Mutating an antibody Fv against E18

The target is E18, represented here by a sequence that may cover only one domain of the protein: MDIVNKTVEKLQEELESCIQTLIKASVAANITQDIVVGNIVDRKLADLAKTHKLAVDYIEKVTGKNIDVVLAENTVLEAIEVE

The binding site is made up of helical surfaces and a short loop. The binder is an antibody Fv with this starting sequence: VH: QVQLQESGAELVRPGASVKLSCKASGYTITDYHMNWVKQRPGQGLEWIGNINPSKDTTNYNQKFKDKATLTVDKSSNTAYIQLSSPTSEDSAVYYCTRQGLPFDYWGQGTTLTVSA VL: DIQLTQSPALMSASPGEKVTMTCSASSSVSFVYWYQQKPRSSPKPWIYLASNLQSGVPARFSGSGSGTSYSLTISSMEAEDAATYYCQQGLHYPVTFGGGTKLELK

Co-folded model of the target and the binder:
């Protein structure tokens, strides 16, 4: 019981780390106008959100974006350079 | 173009509850989380809390949990902060700001003055 | 709560000087955000995810750091850069800001 709970907590931390890295990669692809890499990364983020509640919570916390919008658009980014 | 338009300056007596508004345009308010930030004159920025308008869920800075109530009216695309039992400590500029990767859009700020 | 300590609280620089200000976190954060604020104006997003410049931010600005130590650098000071700069973290609630570094033109 305690070993299972510690393993789950570790896996959750690893998932959050992966999502953070994918978001940074999405930003990098956007800046360099690499549409192919950007689409790959953003689809993976959306796929994680479809199957993992923890991914939903973390993606929303980092991006501020409602997960239903992420899933509909298959992207975690908006044109962040517009003001 | 995204804009957050806050309500005008308020002068209130101590204890008289006040509600400040933040009207969003250029996007649907339920698409992004909304935050509120306090700044006293000549001082830094203090996070009050946020709201997920799609789920009506809130997170408050413990310091403001009994002071501030965050709400959204989806039909008017408007976020609100209600301040209960204001004191002179609550005199400040109150900003609404949308959560993107940073807080990417900020309202112009509402100055609240609580009279002595 | 994560405390963000900015240093120095106040500094001045002449046009052309390199400017560096720091943001120290009381425990590890993954990244910080930076905001520029001029008097009587709302803060403007400036740097996000520690090192990415917001659109419209001049290339003379850069951000760096990881863990508990972050910095904002201006390679060559210009008069328009005089402002107060705040760092912010948002991954660990409550969201917290640094106390600010006021940068003045000398």
């Amino acid at each position: 019981m305690d070993i299972v709970n510690k393993t789950v907590e570790k896996l959750q931390e690893e998932l959050e780390s992966c999502i953070q890295t994918l978001i940074k990669a999405s930003v990098a692809a956007n800046i360099t106008q690499d549409i192919v890499v950007g689409n790959i990364v953003d689809r993976k983020l959306a796929d994680l959100a479809k199957t993992h509640k923890l991914a939903v919570d973390y993606i929303e916390k980092v991006t501020g974006k409602n997960i239903d919008v992420v899933l509909a658009e298959n992207t975690v980014l908006e044109a962040i350079e517009v003001e | 173009q995204v804009q957050l338009q806050e309500s005008g300056a308020e002068l209130v007596r101590p204890g008289a509850s006040v509600k400040l508004s933040c009207k969003a345009s250029g996007y649907t308010i339920t698409d992004y989380h909304m935050n509120w930030v306090k700044q006293r004159p000549g001082q830094g920025l203090e996070w009050i809390g946020n709201i997920n308008p799609s789920k009506d869920t809130t997170n408050y800075n413990q310091k403001f949990k009994d002071k501030a109530t965050l709400t959204v009216d989806k039909s008017s695309n408007t976020a609100y902060i209600q301040l209960s039992s204001p004191t002179s400590e609550d005199s400040a500029v109150y900003y609404c700001t949308r959560q993107g990767l940073p807080f990417d859009y900020w309202g112009q700020g509402t100055t609240l003055t609580v009279s002595a | 709560d994560i405390q963000l300590t900015q240093s120095p609280a106040l500094m001045s620089a002449s046009p052309g000087e390199k400017v560096t200000m720091t943001c120290s976190a009381s425990s590890s954060v993954s990244f910080v955000y930076w905001y520029q604020q001029k008097p009587r104006s709302s803060p403007k997003p400036w740097i996000y995810l520690a090192s990415n410049l917001q659109s419209g931010v001049p290339a003379r600005f850069s951000g760096s750091g990881s863990g508990t130590s972050y910095s904002l650098t201006i390679s060559s000071m210009e008069a328009e850069d005089a402002a107060t700069y705040y760092c912010q973290q948002g991954l660990h609630y409550p969201v917290t800001f640094g106390g600010g570094t006021k940068l003045e033109l000398k």

Numbering runs sequentially along each chain. Binder residues are marked heavy or light, and unmarked residues belong to the target. The light chain mainly faces the helical stretch from Q20 to I31 and reaches K61, while the heavy chain covers E60 to V69, including the loop G64 to N66. All structures and outcomes come from computation, and none has been measured in the laboratory. Each round mutates the reference, meaning the best design so far, and is compared with it.

Q: What does heavy L101I do in CDR-H3?

A: The calculation disfavors it. Like leucine, isoleucine rests against V62 and T63, and it also reaches L77, while new hydrogen bonds form elsewhere. These gains do not explain the setback, though branching closer to the backbone may fit less well.

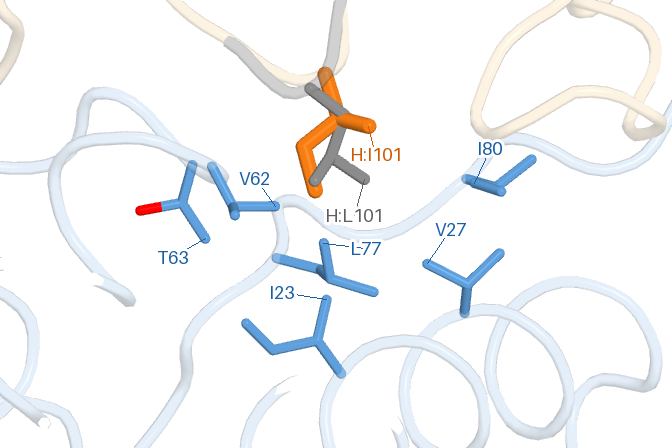
Heavy L101I is shown with the old side chain in gray, the new one in orange, and target residues including V62, T63 and L77 in blue. Here and below, any dashes link polar atoms that lie close in one sampled model; some don't hold up in repeat predictions, and the text doesn't count them.

Q: How does heavy L101F fare at the same position?

A: It is predicted to be severely damaging. The ring keeps V62 and reaches V27 and L77, but leaves T63, and the hydrogen bonds to N66 rearrange. Shape seems to matter here beyond hydrophobicity alone.

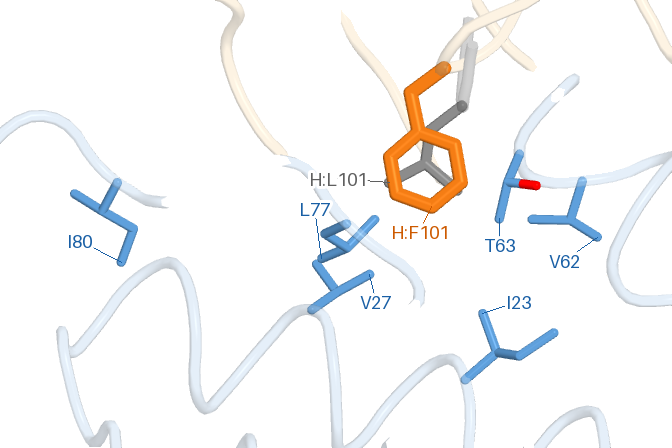
Heavy L101F is shown with target V27, V62, T63 and L77.

Q: What follows from light V95L in CDR-L3?

A: The design is more likely to bind, by the model, and becomes the reference. Neither side chain makes lasting contact with the target, but light S30 now leans against Q20 and light N52 against I31. The larger residue may act indirectly, by adjusting packing within the Fv.

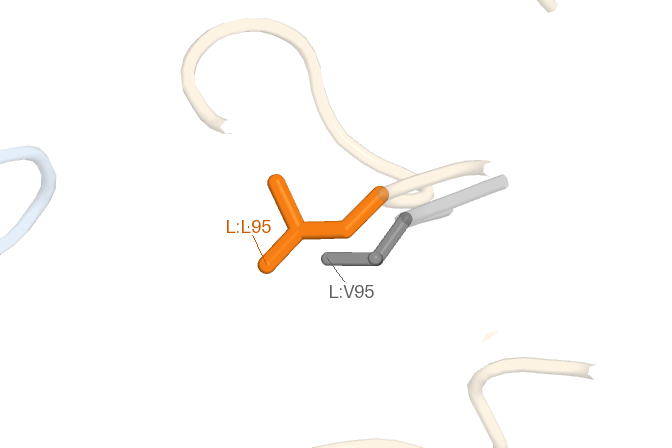
Light V95L is shown, with no target residue near enough to draw.

Q: What is the effect of heavy Y32R in CDR-H1?

A: The calculation strongly disfavors it. Tyrosine lies against K65. Arginine keeps that contact and forms a salt bridge with E78, but puts a positive charge beside the lysine. Repulsion, loss of the ring, or both may outweigh the new bridge.

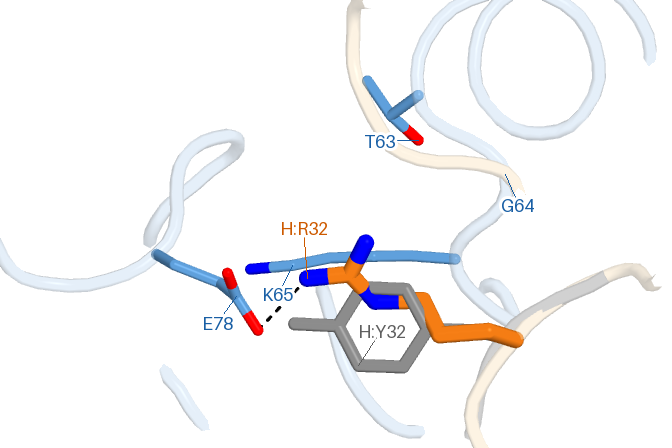
Heavy Y32R is shown with target K65 and E78.

Q: How does light V32L/Y93W, in CDR-L1 and CDR-L3, compare?

A: The pair is predicted to be advantageous, and both mutations join the reference. Light position 32 has no stable target contact before or after. Tryptophan replaces tyrosine against K61 and may cover more of its hydrocarbon stem, while heavy L101 loses contact with V62. This round cannot apportion the credit.

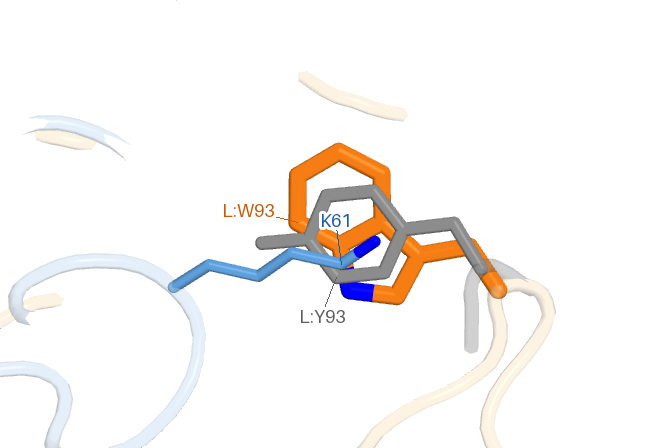
Light Y93W is shown with target K61.

Q: What happens with heavy H33F in CDR-H1?

A: It is predicted to be tolerated, with no clear gain, so the reference stands. Both rings contact E60 and G64. The hydrogen bond to G64 runs between backbones, so it does not require the histidine side chain.

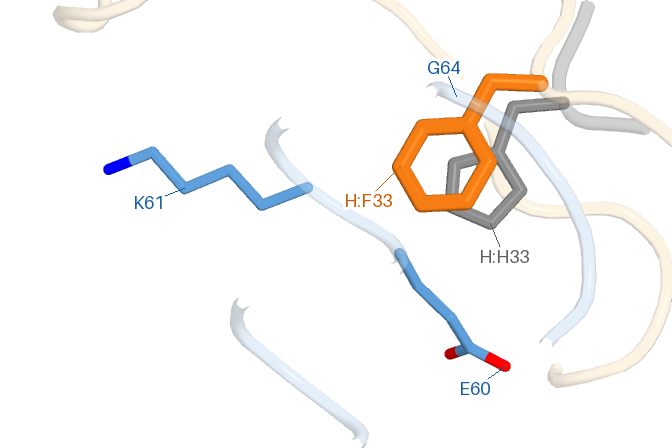
Heavy H33F is shown with target E60, K61 and G64.

Q: What does heavy G100S do in CDR-H3?

A: The calculation favors it, and it enters the reference. Glycine skims V62 and T63, and serine only grazes T63 and K65. Heavy Q99 gains contact with T63, while light S30 loses a backbone hydrogen bond to K24 and light Y48 leaves V27. Being less flexible than glycine, serine may steady the loop.

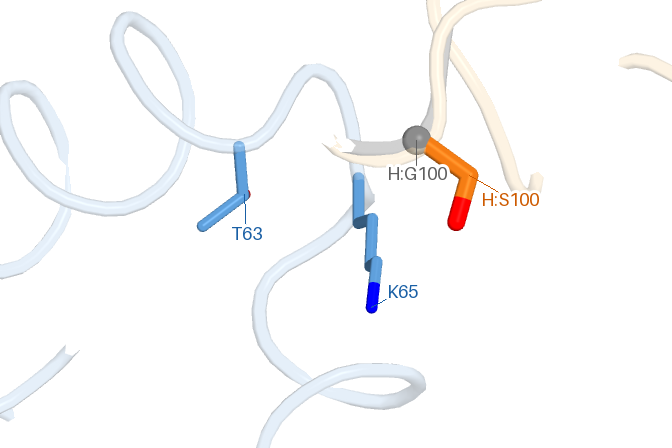
Heavy G100S is shown with target T63 and K65.

Q: How does heavy Y32F/L101A fare?

A: By the model, this design is much less likely to bind. Phenylalanine stays against K65 but loses V69. Alanine keeps the backbone hydrogen bond with T63 but gives up leucine's packing there. Either loss could be responsible.

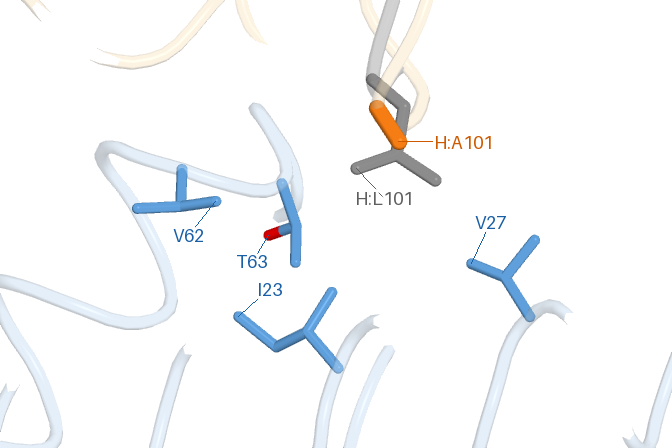
Heavy L101A is shown with target V62 and T63.

Q: What comes of heavy S54H in CDR-H2?

A: The prediction is essentially unchanged, and the reference stays. Histidine hydrogen-bonds to N66 as serine does, and its added packing against that residue brings no evident benefit.

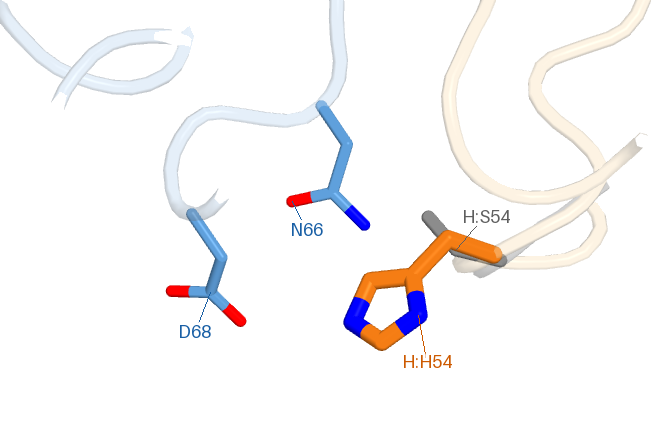
Heavy S54H is shown with target N66 and D68.

Q: And heavy S54T?

A: The calculation is neutral, so serine remains. Threonine also carries a hydroxyl and preserves the bond to N66, suggesting that several polar side chains can serve here.

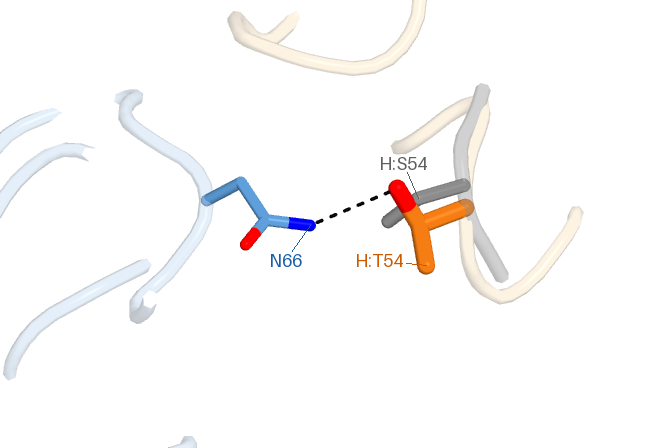
Heavy S54T is shown with target N66.

Q: What does heavy Q99W/light G90L do across CDR-H3 and CDR-L3?

A: It is predicted to be highly damaging. Tryptophan retains the contacts with T63 and G64 and hydrogen-bonds to the V62 backbone, while leucine presses against V62, which glycine only brushes. However, heavy Y32 leaves V69, heavy K55 loses its salt bridge with D57, and heavy L101 loses its backbone bond with T63. Added bulk at either position may displace the heavy chain.

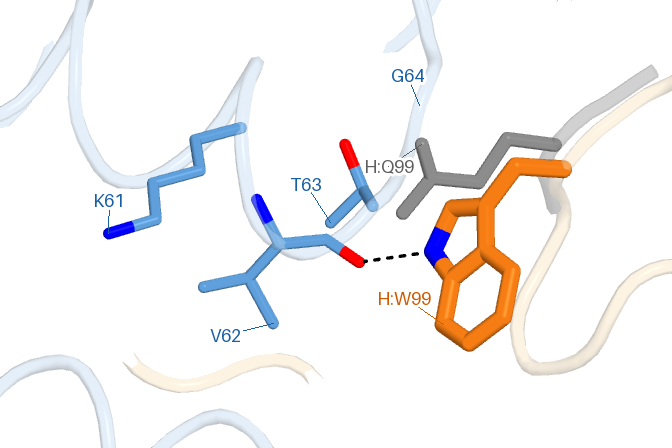
Heavy Q99W is shown with target V62, T63 and G64.

Q: How does light F31E in CDR-L1 compare?

A: Binding is less likely, by the model. Phenylalanine nestles among Q20, I23, K24 and V62, whereas glutamate hardly engages them and forms no salt bridge with K24. Light S30 regains its backbone bond to K24, but this patch appears to prefer a broad nonpolar surface.

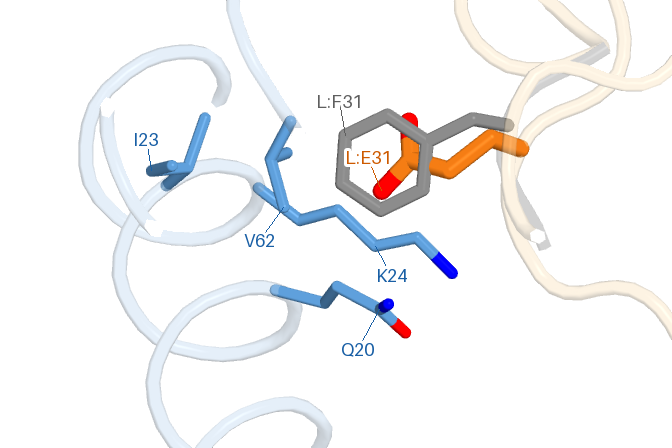
Light F31E is shown with target Q20, I23, K24 and V62.

Q: What is the effect of heavy Y32E/L101Q?

A: The pair is strongly disfavored by the calculation. Despite its complementary charge, glutamate only skims K65, and it loses V69. Glutamine contacts V62 and T63 and bonds to the V62 backbone, but the backbone bond with T63 disappears. Heavy Q99 also shifts from T63 and G64 to K65. New hydrogen bonds apparently cannot replace the original fit, though the two mutations' shares are unknown.

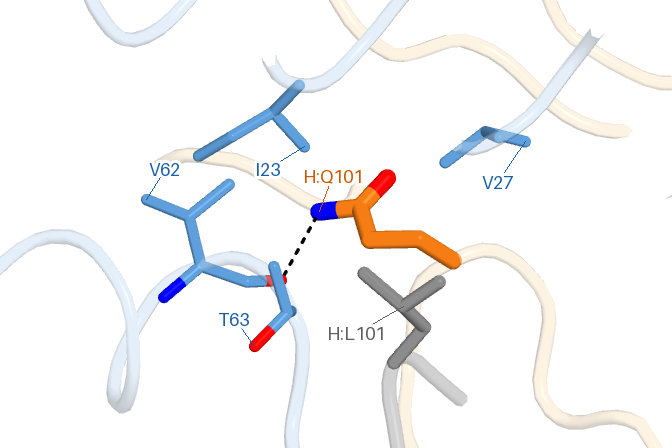
Heavy L101Q is shown with target V62 and T63.

Q: What happens with heavy N52Y in CDR-H2?

A: The model finds it about as likely to bind, so it is not adopted. Asparagine scarcely reaches E60, while tyrosine hydrogen-bonds to it and lies against both E60 and N66. The contacts do not explain why this brings no gain.

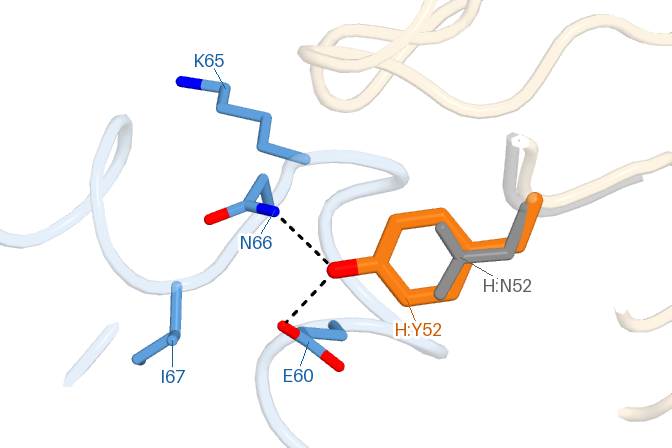
Heavy N52Y is shown with target E60 and N66.

Q: What about light N52L in CDR-L2?

A: It is predicted to be tolerated without improving on the reference, which is retained. Both side chains rest against I31, so this contact seems to accept either a polar or a nonpolar partner.

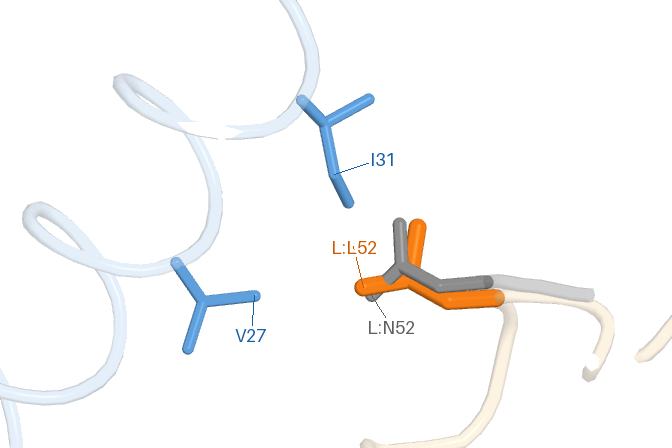
Light N52L is shown with target V27 and I31.

Q: How does light G90Y fare in CDR-L3?

A: The design is far less likely to bind, by the model. Tyrosine makes fuller contact with V62 than glycine does, and some contacts appear elsewhere, but heavy Y32 loses V69 and heavy Q99 loses T63. This suggests little room for bulk, consistent with the round containing light G90L.

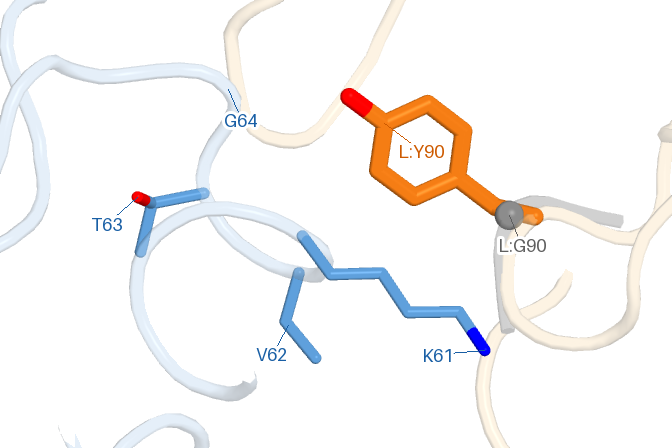
Light G90Y is shown with target K61, V62, T63 and G64.

Q: What follows from heavy S100N/L101V in CDR-H3?

A: It is predicted to be damaging. Asparagine lies against K65 and hydrogen-bonds to it, where serine only grazes it. Valine preserves leucine's packing and backbone bond with T63, but heavy Y32 loses V69. Valine branches as isoleucine does and may share its poorer fit, though either mutation could be the cause.

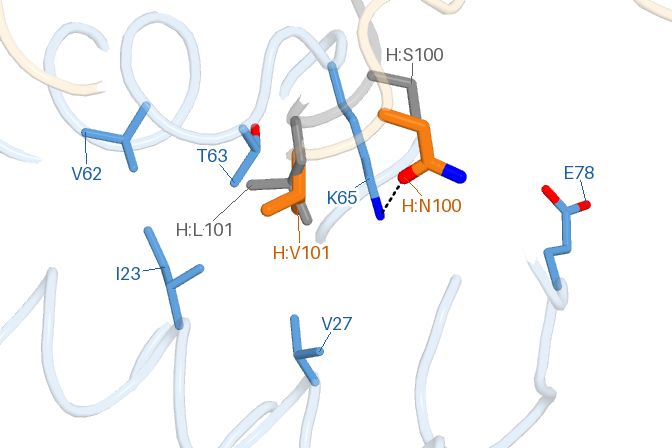
Heavy S100N/L101V is shown with target V62, T63 and K65.

The best design carries heavy G100S and light V32L/Y93W/V95L. By the model, it is far more likely to bind than the starting Fv, and its interface is predicted with confidence. Its sequence is: VH: QVQLQESGAELVRPGASVKLSCKASGYTITDYHMNWVKQRPGQGLEWIGNINPSKDTTNYNQKFKDKATLTVDKSSNTAYIQLSSPTSEDSAVYYCTRQSLPFDYWGQGTTLTVSA VL: DIQLTQSPALMSASPGEKVTMTCSASSSVSFLYWYQQKPRSSPKPWIYLASNLQSGVPARFSGSGSGTSYSLTISSMEAEDAATYYCQQGLHWPLTFGGGTKLELK

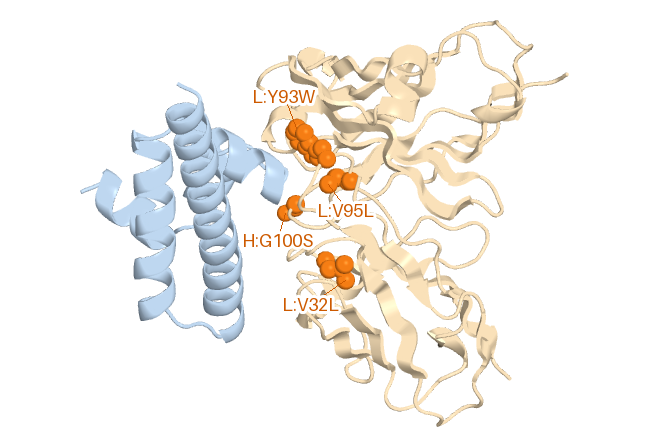
The whole final complex is shown with the target in pale blue, the binder in pale orange, and side chains that differ from the start as orange spheres.

The predictions favor a binder that holds the target's loop region through backbone hydrogen bonds, from heavy D31 to N66, heavy H33 to G64 and heavy L101 to T63, with heavy K55 pairing with the acidic D57 and E60. They favor tyrosine at heavy 32 against K65 and V69, leucine at heavy 101, and serine over glycine at heavy 100. On the light chain, the favored design places aromatic rings at 31, against Q20, I23, K24 and V62, and at 93, against K61. Leucine at light 95 appears to help indirectly, while light L32 and light W93 are supported only as a pair.

The model allows latitude at heavy 33, 52 and 54 and at light 52, where the substitutions tried preserve the existing contacts. It argues against bulk at light 90, glutamate at light 31, arginine at heavy 32 and reshaping heavy L101. Extra contacts alone do not make a design more likely to bind in these predictions, especially when they disturb the fit from T63 to V69.